The starting design is a nanobody, a single-domain antibody fragment, posed against the Imm33 domain-containing immunity protein of Chitinimonas sp. BJB300. The complexes described here are predicted structures, and every judgment of binding is read from computed scores of their interfaces, not from an experiment.

Target sequence: MKHYRLEKNHIRPLAEGHGLAMVSDMVTVEGYTVAYMYRDEPEDADDSGWRFFAGNESDAYIDNAKNFSLLDVNVIANYDETIIPLLDSPVGSAFDKGEEGETFYDVSE

Starting nanobody sequence: QVQLVESGGGLVQPGRSLRLSCAASGYIFKYNSMAWYRQAPGKQRELVASILSVAFIDYADSVKGRFTISRDNGKNTVYLQMNSLKPEDTAVYYCNVRAGGYWGQGTQVTVSS

Predicted starting complex, target first:
């Protein structure tokens, strides 16, 4: 069982209605902000297509599905509100903060 | 910029195998999912398989158990091993990098007696 840093009763309605997304435990368990996000094609009707990463994950980390969670986009927005303005971006969109940035840049083009 | 070059297509008999390769040039962020799509004449392009890592792989139902996607991040390459090929697999196969929407020019696979 994972020990998420935010308890369920502390999750605010910041970005409801987008569906589920894959997120790295580096964000929700280890406390890093989202540094990379991209929108893949949804796998099913509940999937928003969004995939969120802290940007420090090794190849071995990404190879282990146990290091990731499928959570409502709203939950992830509570960990890092900077994702919110980008959530309506189309499939294929990608955004990166870089190593020390706090602002996402469009890297899909 | 990312450029994708597919290879490994050809004409084969039903029941045989082919291995497609897609070599990427330029920077591909390791969190970017890669995929194979195919398009047969008169049909819409369809997802065949996608891979982020060995833990996150998806296949179209029509190819499950016959096709295997893999990737080698050190070589910036994604592969599609196609076993037990059927005439219905005849199509142009396209490599795709999901974020950024980069596509290759495609490689023809023809399965015919």
């Amino acid at each position: 069982m994972k020990h998420y840093r935010l308890e369920k009763n502390h999750i605010r309605p910041l970005a409801e209605g987008h569906g589920l997304a894959m997120v790295s435990d580096m964000v929700t368990v280890e406390g890093y902000t989202v540094a990379y996000m991209y929108r893949d094609e949804p796998e099913d009707a509940d999937d928003s297509g969004w995939r969120f990463f802290a940007g420090n994950e090794s190849d071995a980390y990404i190879d282990n599905a146990k290091n990731f969670s499928l959570l409502d986009v709203n939950v992830i927005a509570n960990y890092d509100e900077t994702i919110i303005p980008l959530l309506d971006s189309p499939v294929g969109s990608a955004f990166d903060k870089g190593e020390e940035g706090e602002t996402f840049y469009d890297v899909s083009e | 910029q990312v450029q994708l070059v597919e290879s490994g297509g050809g004409l084969v008999q039903p029941g045989r195998s082919l291995r497609l390769s897609c070599a990427a040039s330029g920077y591909i962020f390791k969190y970017n999912s890669m995929a194979w799509y195919r398009q047969a004449p008169g049909k819409q392009r369809e997802l065949v398989a996608s891979i982020l890592s060995v833990a996150f792989i998806d296949y179209a139902d029509s190819v499950k158990g016959r096709f295997t996607i893999s990737r080698d991040n050190g070589k910036n390459t994604v592969y599609l091993q196609m076993n037990s090929l059927k005439p219905e697999d005849t199509a142009v196969y396209y490599c795709n990098v999901r974020a950024g929407g980069y596509w290759g020019q495609g490689t023809q696979v023809t399965v015919s007696s």

Residues are numbered sequentially along each chain as shown, not by an antibody scheme. In the starting model, the first and second binding loops (CDR1 and CDR2) make most of the contacts. In CDR1, binder Y31 lies among the target's Y36, F53, G55, E57 and I62, while binder K30 forms a salt bridge with the target's D59. In CDR2, binder F56 packs against the target's M22, A65 and F68, and the side chain of binder S53 hydrogen-bonds to the backbone of the target's I62. The third loop, CDR3, adds a salt bridge from binder R98 to the target's D40 and a backbone pairing between binder G100 and the target's G92.

The first candidate carries two CDR1 mutations, F29N and N32D. In the starting design F29 packs on the target's Y36, and N32 only grazes the target's Y36 and Y38. The binding outlook for the pair is likely positive, and it becomes the working design. N29 still packs on Y36, while D32 now packs there too and hydrogen-bonds to it. That added polar contact may explain the gain, though the two mutations are not separated.

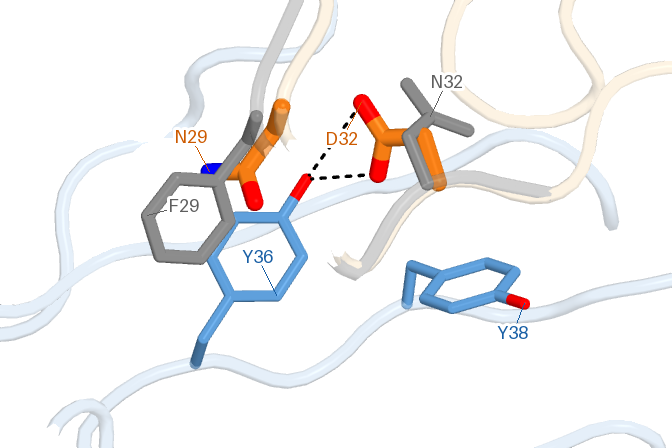
Mutations F29N and N32D near the target's Y36 and Y38, with old side chains in gray, new ones in orange and target residues in blue. Here and below, any dashes link polar atoms that lie close in one sampled model; the text goes by what most predictions agree on, which may be fewer bonds.

The next candidate combines D32G in CDR1 with S53F in CDR2. D32 holds its hydrogen bond to the target's Y36, and S53 bonds to the backbone of I62 while touching I62 and D63. Set against the working design, the pair is predicted to underperform, and it is dropped. F53 gains contacts with the target's M22, F53, I62 and F68, but G32 has no side chain to bond with Y36, the pose shifts, and binder K30 loses its contacts with I62 and the backbone of E57. The new aromatic contacts probably do not repay those losses.

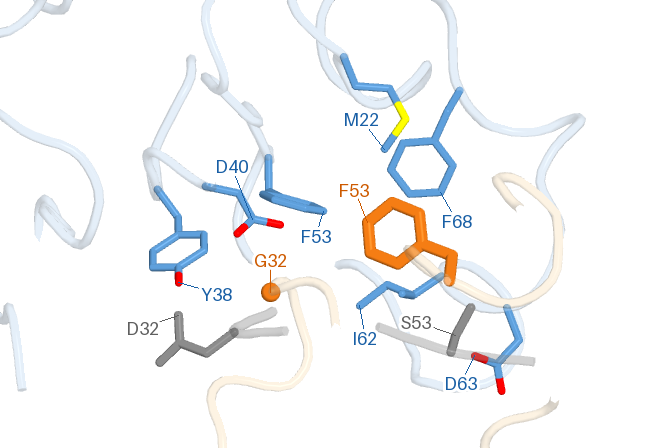
Mutations D32G and S53F, drawn with the target's M22, Y38, D40, F53, I62, D63 and F68.

Y31R comes alone. Y31 packs on the target's Y36, F53, G55, E57 and I62, and its side chain hydrogen-bonds to E57 and to the backbones of G55 and E57. One would expect the Y31R variant to bind the target more weakly than the working design, which therefore stands. R31 forms a salt bridge with E57 and keeps the bond to the backbone of G55, but it no longer packs on I62. Charge attraction alone seems a poor substitute for the tyrosine's mix of aromatic and polar contacts.

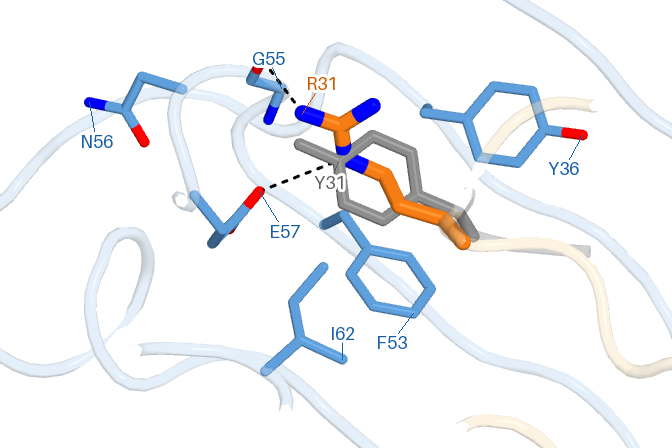
Mutation Y31R, drawn with the target's Y36, F53, G55, N56, E57 and I62.

Another pair joins S33R in CDR1 to V54P in CDR2. S33 hydrogen-bonds to the target's Y38, and V54 packs on D63. According to the prediction, the two together make the binder better at holding the target, and they are carried forward. R33 packs on Y38, P54 still packs on D63, and the backbone of neighboring binder A55 gains a hydrogen bond to D63. The longer arginine plausibly offers Y38 more surface, but the proline's share is unknown. One blemish appears: binder D58 now lies near the target's E43, like charge facing like.

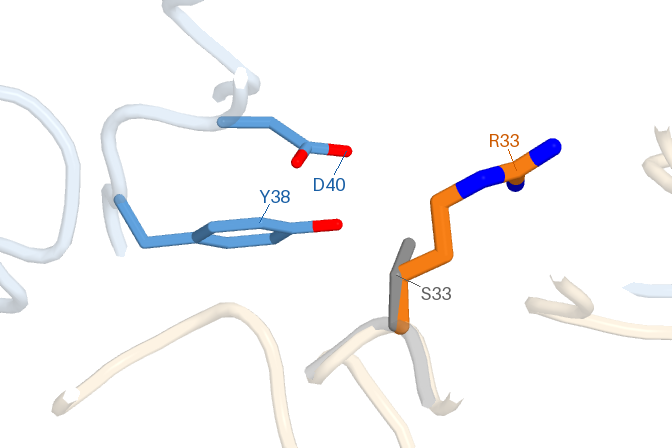
Mutation S33R, drawn with the target's Y38 and D40.

N29Y and P54D are tried together next. N29 packs on the target's Y36, and P54 on D63. With these mutations the binder likely ranks alongside the working design, which is kept. Y29 reaches further, packing on Y36, D96 and V107 and hydrogen-bonding to D96, while binder Y31 loses its bond to the backbone of E57. D54 places a negative charge near D63, although its backbone hydrogen-bonds to that same residue. Gains and losses may simply offset each other.

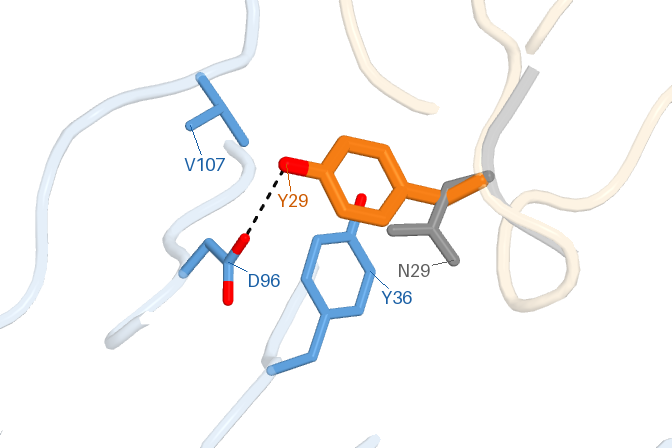
Mutation N29Y from the N29Y and P54D candidate, drawn with the target's Y36, D96 and V107.

N29Y is then tested by itself, again replacing a residue that packs on the target's Y36. Here the mutation is predicted to keep binding steady, and the working design does not change. Y29 makes the same contacts with Y36, D96 and V107, and binder Y31 again loses its bond to the backbone of E57. The new reach of the tyrosine is probably balanced by that loss.

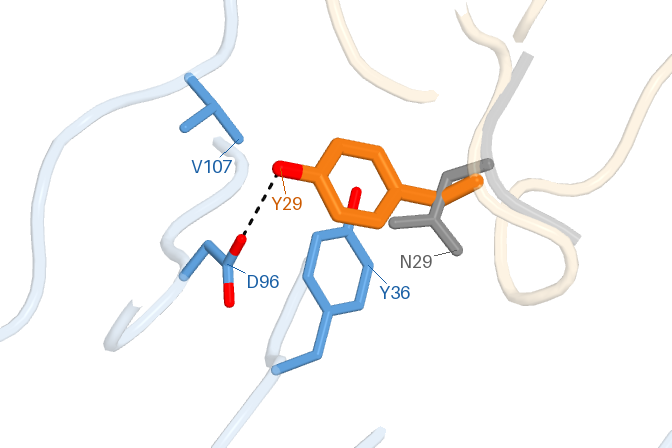
Mutation N29Y on its own, drawn with the target's Y36, D96 and V107.

L52N and D58E both fall in CDR2. L52 packs on the target's I62, and D58 sits near E43 with the same charge. The outlook for binding is strongly negative in the prediction, so the pair is set aside. N52 hydrogen-bonds to the target's Y38 but gives up I62, E58 remains close to E43 with its charge unrelieved, and binder A55 loses its backbone bond to D63. Replacing a greasy side chain with a polar one beside I62 is a likely cause, though the pair cannot prove it.

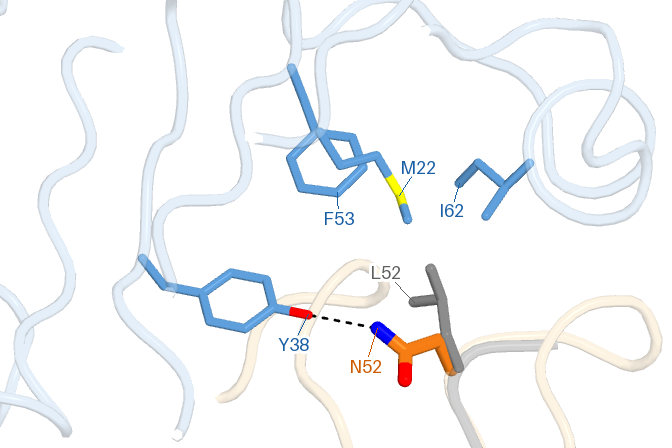
Mutation L52N, drawn with the target's M22, Y38, F53 and I62.

D32N changes a single residue, the aspartate that packs on and hydrogen-bonds to the target's Y36. Compared with the working design, this variant is predicted to underperform, and it is not kept. N32 scarcely meets Y36, and the backbone of binder Y31 loses its hydrogen bond to Y38. The aspartate's contact with Y36 therefore seems worth having, and this time no second mutation clouds the comparison.

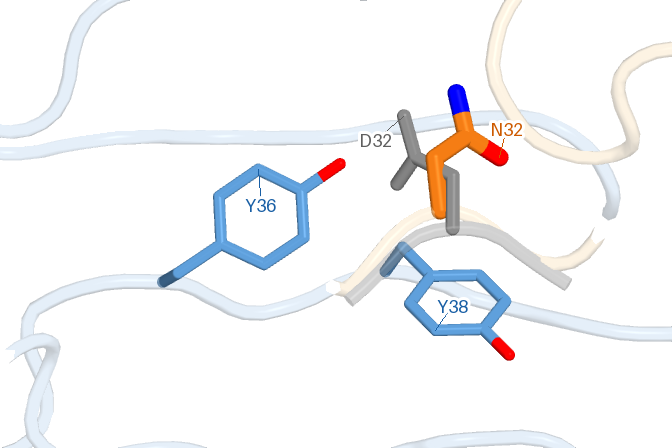
Mutation D32N, drawn with the target's Y36 and Y38.

R33V and F56V put a small greasy side chain at two sites. R33 packs on the target's Y38, and F56 on M22, A65 and F68. One would expect this variant to bind the target far more weakly than the working design, which remains in place. The model finds no dependable placement for it, so there are no new contacts to read. Valine's smaller size probably leaves the area around M22 and F68 less well filled, but the loss of R33 may matter as well.

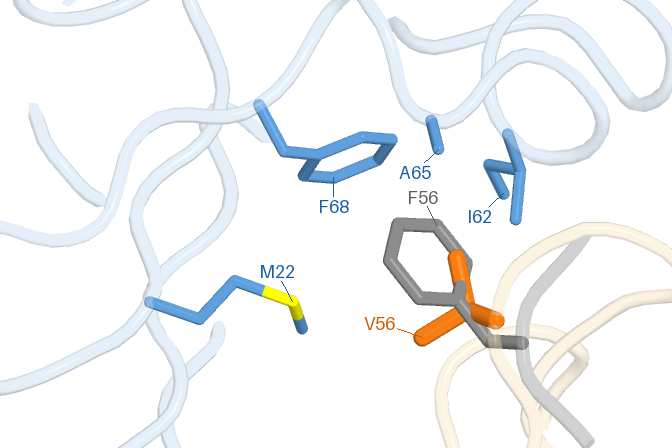
Mutation F56V, drawn with the target's M22, I62, A65 and F68.

Y31G and R33Y both alter CDR1. Y31 holds its cluster of contacts from Y36 to I62, with its backbone also bonded to the target's Y38, and R33 packs on Y38. According to the prediction, the pair makes the binder much worse at holding the target, and it is discarded. No trustworthy pose emerges. Glycine has no side chain to replace what Y31 offers, which is a likely reason, though R33Y may contribute.

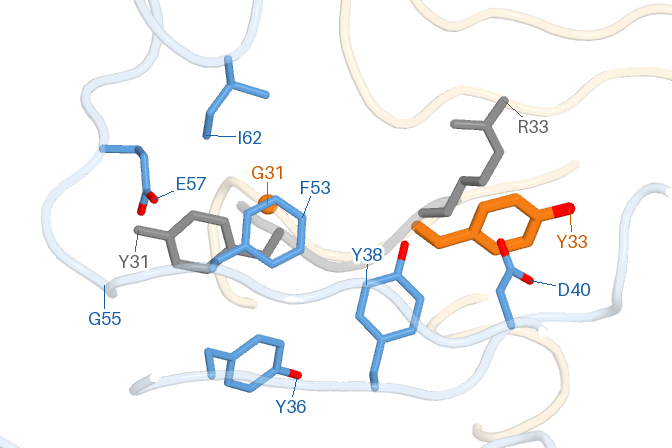
Mutations Y31G and R33Y laid onto the earlier design's pose, with the target's Y36, Y38, D40, F53, G55, E57 and I62.

Y31K returns to the same tyrosine, with its packing around the target's Y36, F53 and I62 and its hydrogen bonds near E57. With lysine there, the binder likely ranks far below the working design, which is retained. The predicted placement is too uncertain to yield contacts. Lysine could in principle attract E57, but it lacks an aromatic ring, and that is the probable shortcoming.

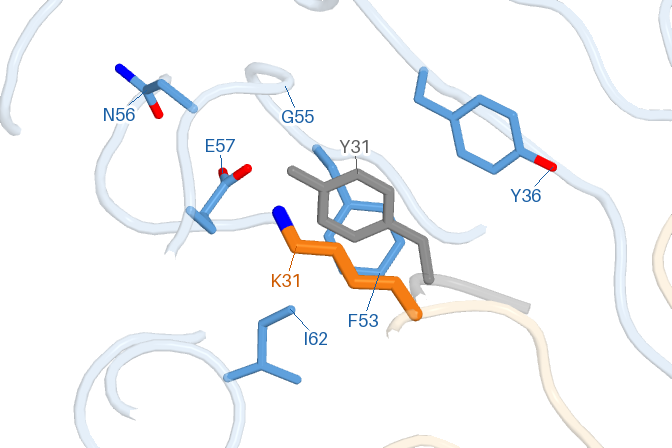
Mutation Y31K laid onto the earlier design's pose, with the target's Y36, F53, G55, N56, E57 and I62.

Y31D is paired with F56H, touching the central aromatic residue of each of the first two loops. Y31 contacts the target's Y36, F53, G55, E57 and I62; F56 contacts M22, A65 and F68. Here the pair is predicted to lower binding severely, and neither mutation is adopted. Once more the model settles on no reliable pose. Aspartate would bring a negative charge toward E57, a plausible source of trouble, but the effect of F56H cannot be separated from it.

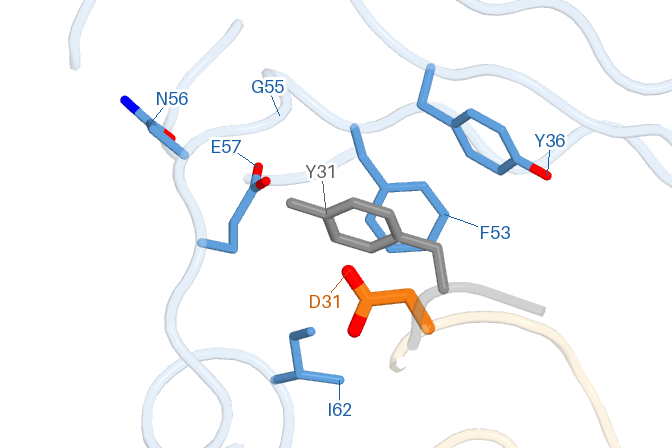
Mutation Y31D laid onto the earlier design's pose, with the target's Y36, F53, G55, N56, E57 and I62.

R33I and D58Q come as a pair. R33 packs on the target's Y38, and D58 lies near the like-charged E43. The binding outlook is very poor by prediction, and the working design stays. Q58 does gain contacts with the target's E41 and E43, and I33 touches Y38 and D40, yet the pose shifts, binder N29 leaves Y36 and binder L52 leaves I62. Swapping a positive side chain for a neutral one near D40 may be costly, but the pairing leaves this open.

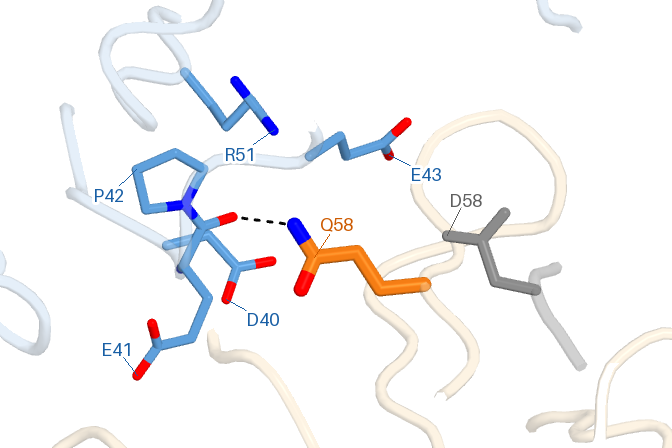
Mutation D58Q, drawn with the target's D40, E41, P42, E43 and R51.

N29F and D32N together restore the starting residues at both positions. N29 packs on the target's Y36, and D32 packs on and hydrogen-bonds to it. Measured against the working design, the pair is predicted to underperform by a wide margin, and it is rejected. N32 keeps a hydrogen bond to Y36, but F29 finds no stable partner, while binder I28 moves onto Y36. The contacts only partly account for so large a drop.

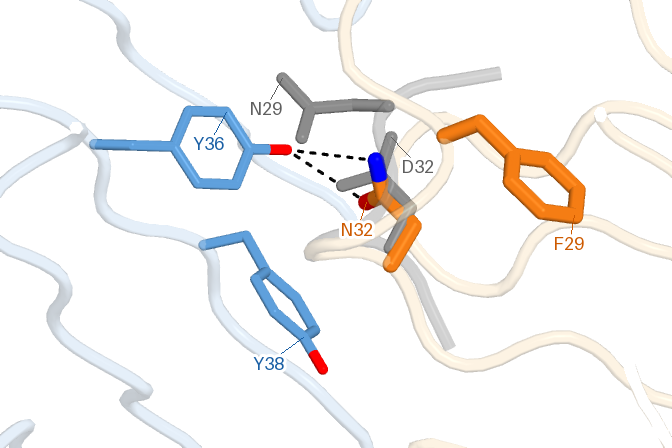
Mutations N29F and D32N, drawn with the target's Y36 and Y38.

S53Y and A55K enlarge two small CDR2 residues. S53 bonds to the backbone of the target's I62 and packs on I62 and D63; A55 packs on D63 and bonds to it through its backbone. One would expect this variant to bind the target much more weakly than the working design, which is unchanged. No pose is predicted with confidence. Lysine's charge should suit D63, so added bulk in a close-fitting stretch is the likelier problem, without showing which residue is at fault.

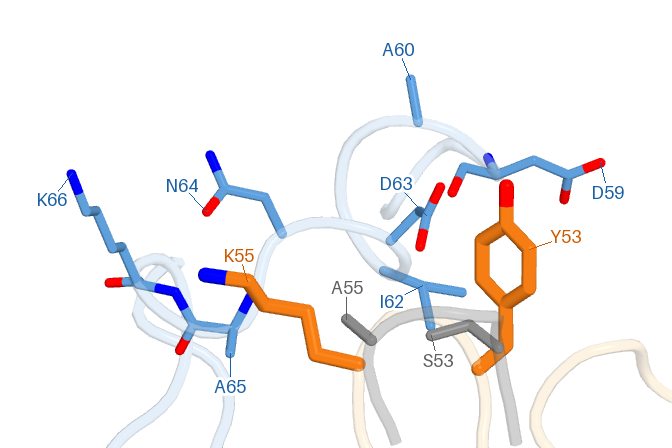
Mutations S53Y and A55K laid onto the earlier design's pose, with the target's D59, A60, I62, D63, N64, A65 and K66.

L52E in CDR2 is joined by R98I in CDR3. L52 packs on the target's I62, while R98, in the working design, makes only slight contact with D40 and G92. According to the prediction, the two mutations make the binder far worse at holding the target, and they are not carried on. E52 has little contact with M22 and Y38, I98 packs on D40, and the backbone of binder Y31 loses its bond to Y38. A charged side chain in place of a greasy one near I62 is a reasonable suspect, with R98I unresolved.

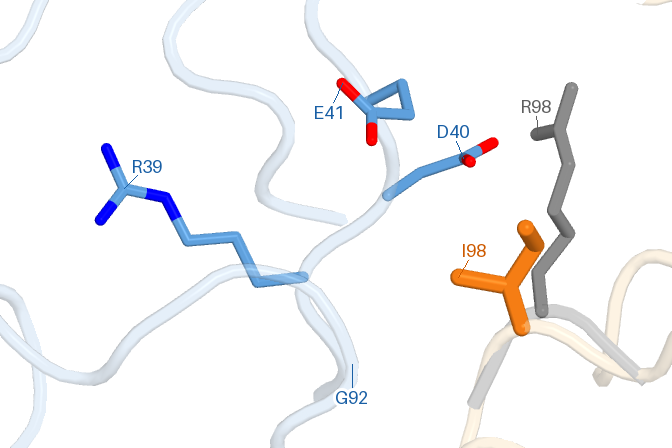
Mutation R98I, drawn with the target's R39, D40, E41 and G92.

D58N acts alone on the residue whose negative charge lies near the target's E43. With this mutation, the binder likely ranks above the working design and replaces it. N58 makes only faint contact with E43, while binder Q1 now packs on E109 and binder Y27 on D96. Relief of the repulsion between like charges is the simplest explanation.

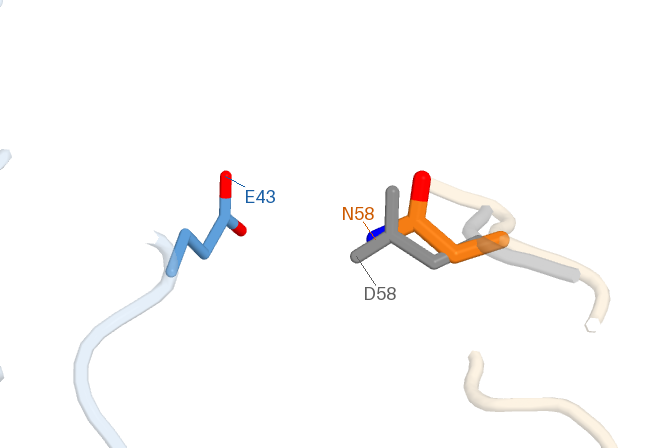
Mutation D58N, drawn with the target's E43.

The D58N candidate is the best design overall, predicted to be far better than the starting one. It carries F29N, N32D, S33R, V54P and D58N. In its model, R33 also forms a salt bridge with the target's D40, and R98 hydrogen-bonds to the backbone of S108.

Final nanobody sequence: QVQLVESGGGLVQPGRSLRLSCAASGYINKYDRMAWYRQAPGKQRELVASILSPAFINYADSVKGRFTISRDNGKNTVYLQMNSLKPEDTAVYYCNVRAGGYWGQGTQVTVSS

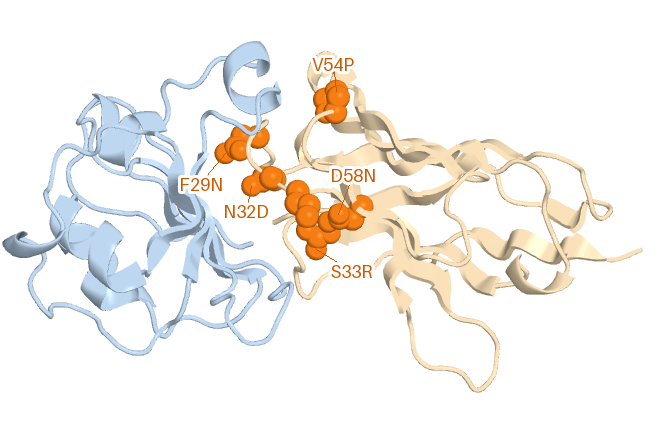
The whole final complex, with the target in pale blue, the binder in pale orange and the side chains that differ from the start shown as orange spheres.

What the predictions favor for this target is a binder that places an aromatic, hydrogen-bonding side chain among Y36, F53, E57 and I62. Tyrosine at position 31 fills that role, and arginine and lysine each fall short there on their own. Beside it, aspartate at 32 serves Y36 better than asparagine does. Position 29 is more forgiving, with asparagine and tyrosine predicted to be equivalent. K30 is never varied, but its positive charge fits the acidic pair E57 and D59.

Arginine at 33 suits the region of Y38 and D40. It arrives together with V54P, and valine, tyrosine and isoleucine there appear only in failing pairs, so its own worth is likely but not isolated. The same caution covers the greasy residues of CDR2, leucine at 52 against I62 and phenylalanine at 56 against M22, A65 and F68, as well as the small residues S53 and A55 beside I62 and D63. Every pair that changes one of these is predicted to do worse, usually by far.

Above all, this stretch of the target is rich in acidic residues. The predictions advise against a negative charge near E43, where removing one helps on its own, and give reason for caution about placing one near E57. Yet positive charge is no cure-all, as position 31 shows: it seems to help where it adds to good packing, not where it replaces it.